Biochemist: The target is a protein adenylyltransferase, or possibly one domain of it: MIYFGGETMQKNNVNKELLIDFFKTNKEYFQKEFHIKEIGIFGSYARGEEKPGSDIDLLVEFDESIQDIYDVKMKLKEILKEKFGKETDIARKKYLKQRVKDKILKDTIYV

The starting design is a 90-residue minibinder: GEEELRELLEERDRVAAVVVAIDRQLAGVYKIEKKLRRIIRNGEPGAEEAKELLPIYEGKREALKAKAKAYKLKFDVVERKIEAAERALQ

Predicted structure:
């Protein structure tokens, strides 16, 4: 939802609290429909340093029941683009470069 | 020794980078497939070309998925070697 009555909430007003609330509110939906075991927010949004053009950075763990991880990833990106007007970068902890892994994990806010 | 562990850690990073690169290529292929399917479904201009292109992109997706699977297995092998090397040092 891009527009809210009584307040012109723009895509540029997206922050970590709004993202955390969205994922918490829809946790069962993402677990059931997207086979997601865990979602974390990292990067500029987690640090409160986001700019209007900032991408949402997610650290996601999928459960083993998922049949087509790439279809699910694309659907998740589409939902977030429609809801918040932001592009999303989805990373998986397992394949993070070791040099940056500690920094990313320290920044990550899990929901 | 410690040099062997360092080389394994570097190899893990190299293999992980390939997995990430394939994931990015797959995202692009999925996006193209989705566009082609929409064109065909809606009868938009270019639907006949889209019908010919779609199976080519489906083939690219399956080849990339197979390559990703192979590199994910390679990553797991390198990780087990790292674990063994770490135990040998401690």
């Amino acid at each position: 939802m891009i527009y809210f009555g009584g307040e012109t909430m723009q895509k540029n007003n997206v922050n970590k609290e709004l993202l955390i609330d969205f994922f918490k509110t829809n946790k069962e939906y993402f677990q059931k429909e997207f086979h997601i075991k865990e979602i974390g927010i990292f990067g500029s949004y987690a640090r409160g340093e986001e700019k209007p053009g900032s991408d949402i950075d997610l650290l996601v763990e999928f459960d083993e029941s998922i049949q087509d991880i790439y279809d699910v990833k694309m659907k998740l990106k589409e939902i977030l683009k429609e809801k918040f007007g932001k592009e999303t970068d989805i990373a998986r902890k397992k394949y993070l470069k070791q040099r940056v892994k500690d920094k990313i994990l320290k920044d990550t806010i899990y929901v | 020794g410690e040099e062997e562990l360092r080389e394994l850690l570097e190899e893990r990073d190299r293999v992980a980078a390939v997995v990430v690169a394939i994931d990015r290529q797959l995202a692009g292929v999925y996006k193209i497939e989705k566009k082609l399917r929409r064109i065909i479904r809606n009868g938009e201009p270019g639907a006949e070309e889209a019908k010919e292109l779609l199976p080519i992109y489906e083939g690219k997706r399956e080849a990339l998925k197979a390559k990703a699977k192979a590199y994910k297995l390679k990553f797991d092998v390198v990780e087990r070697k790292i674990e063994a090397a770490e135990r040998a040092l401690q």

Where do they meet?

Structural biologist: The structures are computed, as is every verdict on whether binding rises, falls or holds; nothing is measured. The target offers a helical stretch with Y70, D71, K73, M74 and E78, and a patch running from R92 through K94 and Y95 to Q98. The binder's first helix spans both, while its second helix meets K94 and Y95.

Biochemist: The first step pairs V19I with Y30K in the binder. What happens?

Structural biologist: A large predicted loss. V19 lies against the target's Y95, and Y30 against its Y70, D71 and M74, but the variant has no reliable docking. Losing the broad aromatic ring may be costly, though either mutation could be responsible.

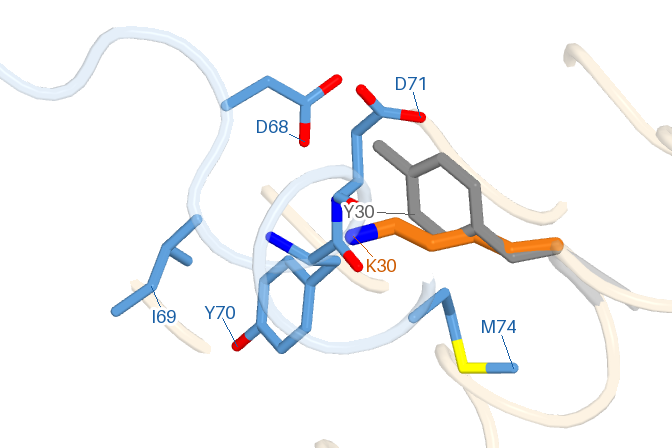
Y30K laid onto the earlier pose near Y70, D71 and M74, with the old side chain gray, the new one orange and target residues blue. Each close-up shows one of several predicted models, with close polar atoms joined by dashes; some don't hold up in repeat predictions, and the text doesn't count them.

Biochemist: What about A16V with K34R?

Structural biologist: It ranks far worse. In the starting design, A16 touches the target's Y95 and K34 forms a salt bridge with its E78. Arginine keeps the charge, so crowding by valine is a plausible cause, but there is no trustworthy pose to check.

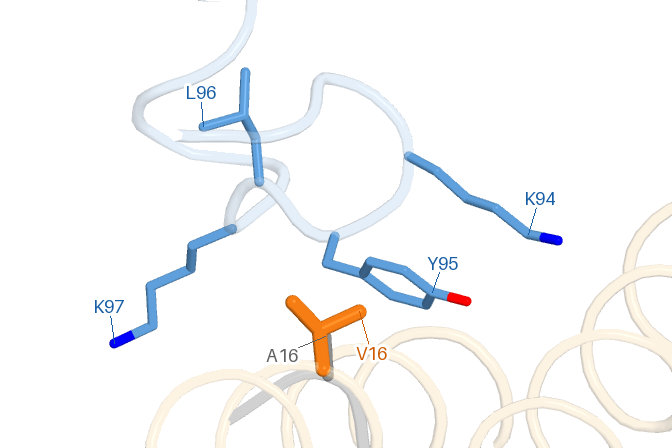
A16V superimposed on the earlier pose, beside target residues K94 to K97.

Biochemist: And A16Y with D76Y?

Structural biologist: Another large predicted loss, with the binder's placement uncertain. The pair puts a bulky ring beside the target's Y95 and removes the second-helix carboxylate that pairs with its K94. Either could hurt.

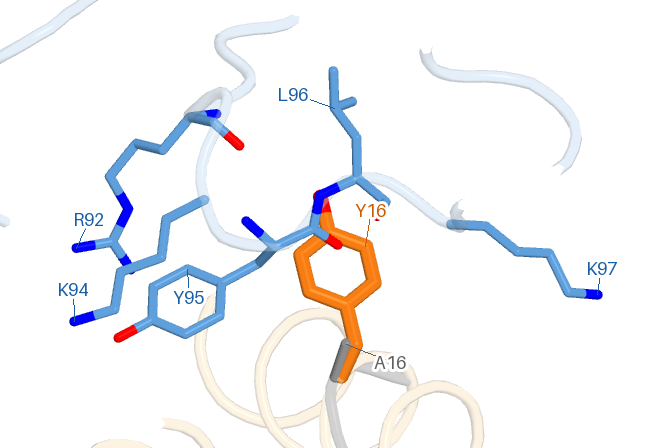
A16Y laid onto the earlier pose, near the target's R92, K94 and Y95.

Biochemist: A16G alone?

Structural biologist: That ranks better and becomes the current lead. Glycine hardly reaches the target's Y95, whereas alanine rested on it, but binder V20 now packs against that ring. Removing the methyl group may let the tyrosine settle along the helix.

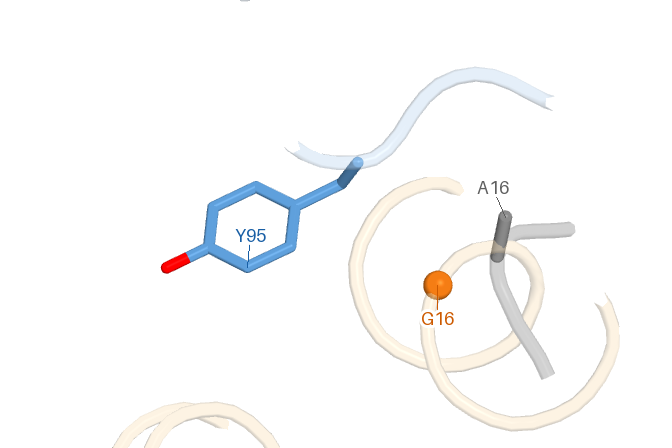
A16G beside the target's Y95.

Biochemist: On that background, what does V20L do?

Structural biologist: The ranking is essentially unchanged, so valine stays. Leucine keeps the contact with target Y95 and also reaches L96, without evident benefit.

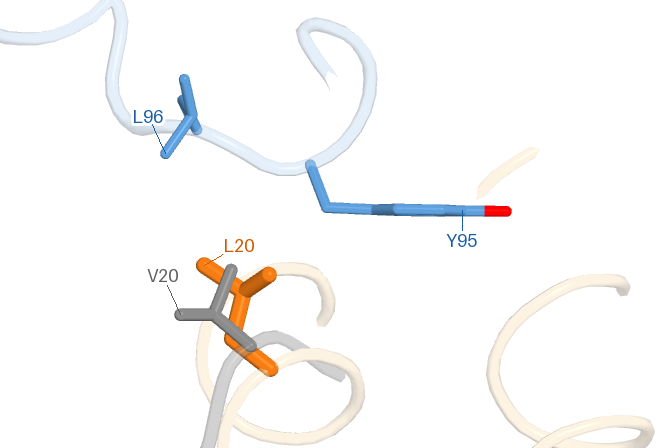
V20L with target residues Y95 and L96.

Biochemist: How does F75M fare?

Structural biologist: The predicted loss is large. F75, on the second helix, lies against the target's K94 and Y95, and with methionine no dependable complex emerges. A flexible chain probably cannot replace the flat, rigid ring.

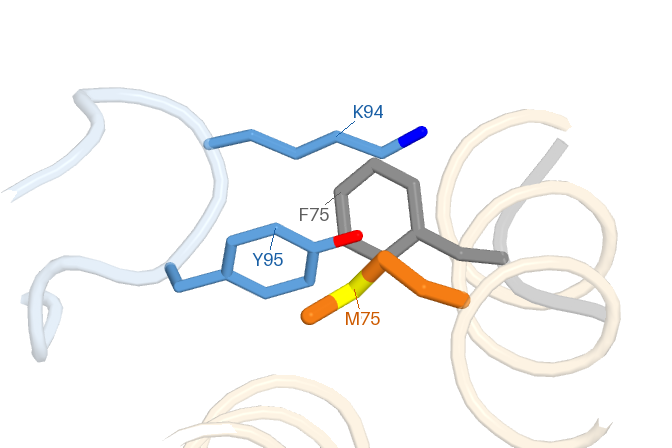
F75M next to the target's K94 and Y95.

Biochemist: Y30V together with E79D?

Structural biologist: Far worse in the ranking, with no convincing pose. In the current lead, Y30 packs against target M74 and hydrogen-bonds to E78, while E79 only grazes K94. I suspect the lost tyrosine, although the mutations aren't separated.

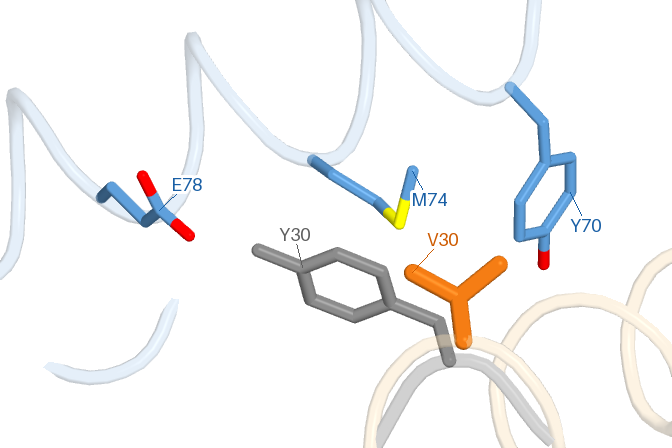
Y30V overlaid on the earlier pose, with the target's Y70, M74 and E78.

Biochemist: What comes of V20Q?

Structural biologist: A predicted loss. Glutamine still packs on the target's Y95 and even adds a hydrogen bond to its backbone. Perhaps that cannot repay the cost of stripping water from an amide, where valine and leucine are nonpolar.

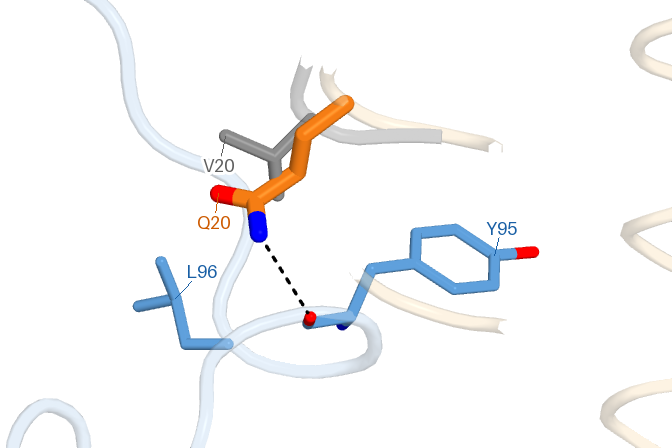
V20Q near the target's Y95 and L96.

Biochemist: And L26I with K72M?

Structural biologist: A large predicted gain, making this the current lead. Isoleucine touches target Y70 as leucine did, and binder K65 now packs there too. On the second helix, methionine keeps lysine's contact with target Y95 but removes a positive charge close to R92. Relief of that repulsion is a likely contributor, though neither mutation is tested alone.

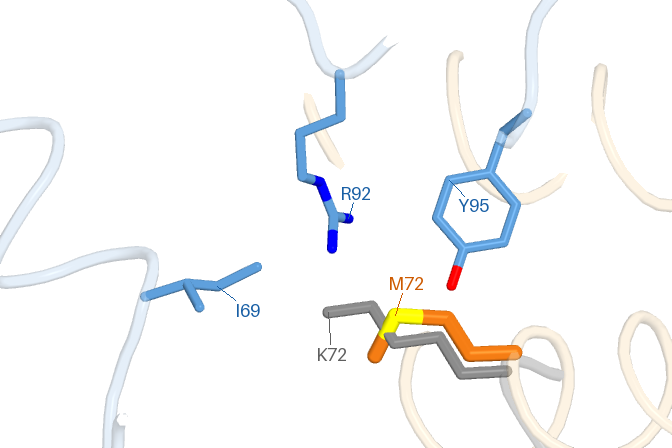
K72M among target residues I69, R92 and Y95.

Biochemist: Next, K35D with F75H?

Structural biologist: It ranks about level and isn't kept. Binder position 35 has no lasting target contact with either residue. Histidine packs against the target's K94 and Y95 as phenylalanine does, which suggests that ring shape matters here.

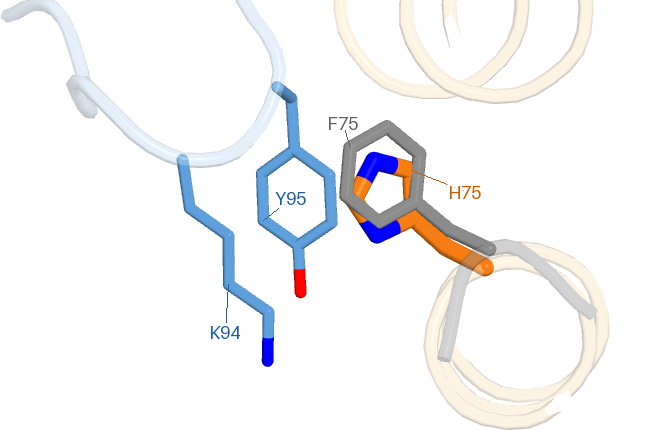
F75H against the target's K94 and Y95.

Biochemist: L36Q and E83A?

Structural biologist: No real change is predicted, and the current lead stands. Neither binder position engages the target steadily, before or after.

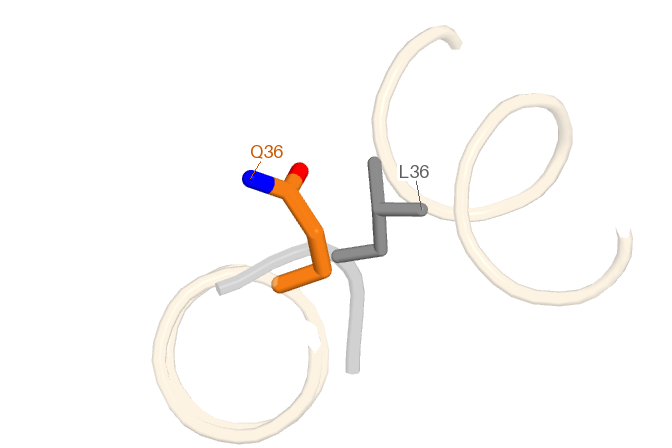
L36Q, with no target residue close enough to draw.

Biochemist: How about D13S with V20A?

Structural biologist: That ranks far worse. Binder D13 rests against target K97, which serine scarcely reaches, and alanine gives up valine's packing on Y95. Both side chains shrink away from the same patch, so both may contribute.

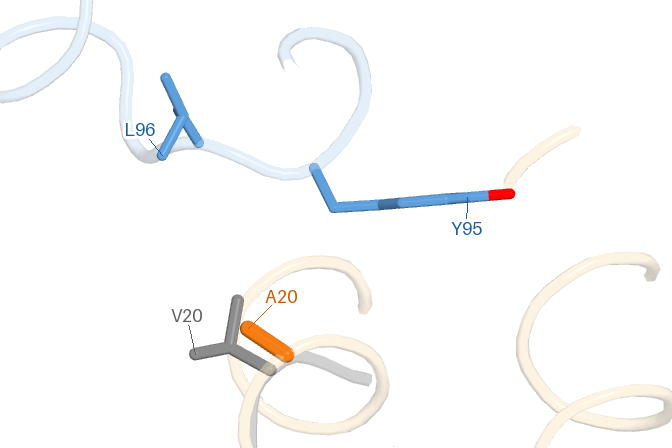
V20A with the target's Y95 and L96.

Biochemist: What does F75H do by itself?

Structural biologist: It ranks about the same. Histidine preserves the packing on target K94 and Y95 and hydrogen-bonds to the K94 backbone, while binder D13 gains a bond to the backbone of target Q98. Those additions bring no clear advantage, and F75 stays.

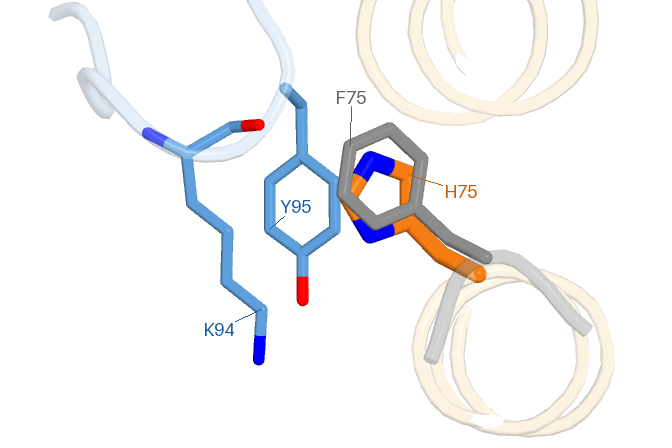
F75H alone, beside target residues K94 and Y95.

Biochemist: And R24K combined with F75H?

Structural biologist: Predicted binding holds steady, so neither is adopted. Binder position 24 makes no consistent target contact either way, and histidine repeats its packing and its bond to the target's K94 backbone.

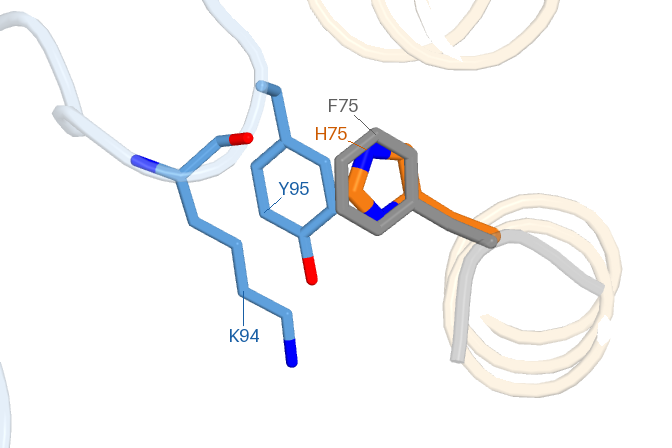
F75H in the double mutant, with the target's K94 and Y95.

Biochemist: E86K?

Structural biologist: Neither a predicted gain nor a loss, and it isn't carried forward. Neither side chain at this second-helix position holds on to the target, which probably explains why reversing the charge is tolerated.

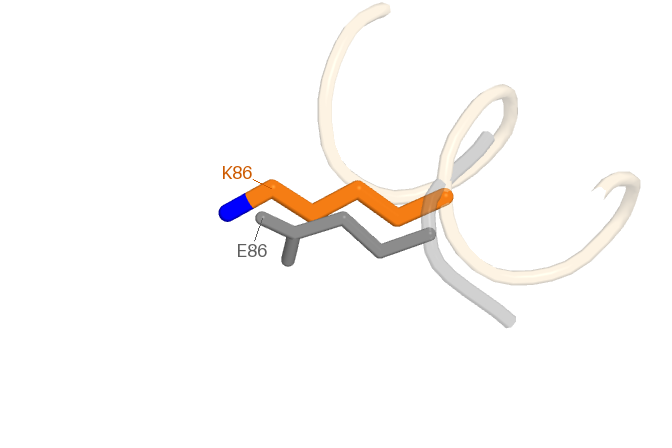
E86K, with no target residue near enough to show.

Biochemist: What about A68M with M72V?

Structural biologist: The pair ranks far worse. Binder A68 packs against target Y70 and M72 against Y95, yet their replacements only brush those rings. Binder V20 also loses Y95, and D23 loses its salt bridge to target R92. Methionine may be too large at 68, or valine too short at 72, shifting the whole fit.

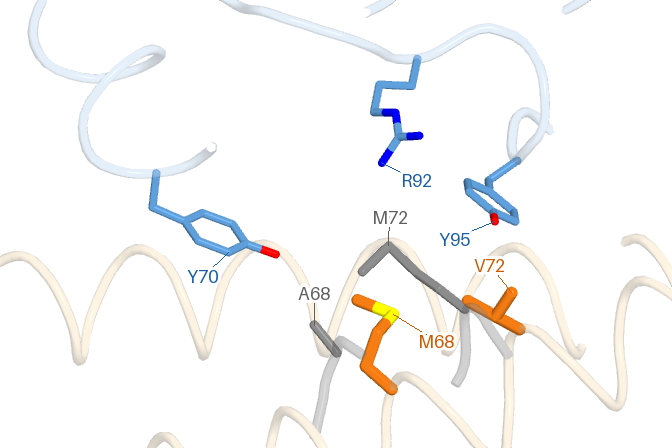
M72V and A68M with target residues Y70, R92 and Y95.

Biochemist: Which design comes out best overall?

Structural biologist: The one carrying A16G, L26I and K72M. It ranks far better than the start, and its interface is predicted with confidence.

Its sequence is: GEEELRELLEERDRVGAVVVAIDRQIAGVYKIEKKLRRIIRNGEPGAEEAKELLPIYEGKREALKAKAKAYMLKFDVVERKIEAAERALQ

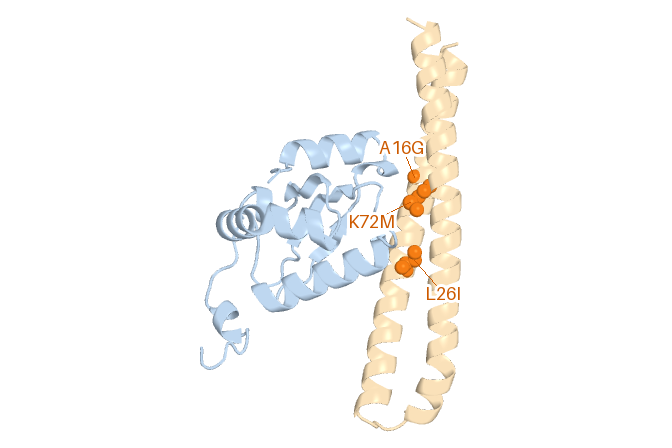
The whole final complex, with the target pale blue, the binder pale orange and side chains that differ from the start as orange spheres.

Biochemist: So what does this target want from a binder?

Structural biologist: The predictions favor close packing around its Y95 and Y70. For Y95, the binder does best with glycine at 16, valine at 19, valine or leucine at 20, a long uncharged side chain such as methionine at 72, and phenylalanine or histidine at 75. Against Y70 it places I26, a small A68 and Y30, whose ring also covers M74.

Complementary charges surround these contacts, though none is tested singly. Binder D23 pairs with target K73 and R92, K34 with E78, K65 with D68 and D71, and D76 with K94.

The predictions argue against glutamine at 20 and methionine at 75. More tentatively, since the evidence comes from paired mutations, avoid bulk at 16 or 68, shrinking 13 or 20, losing the ring at 30, and a positive or short side chain at 72. An extra hydrogen bond is no guarantee of a predicted gain, and the mutations tried outside the interface make little difference.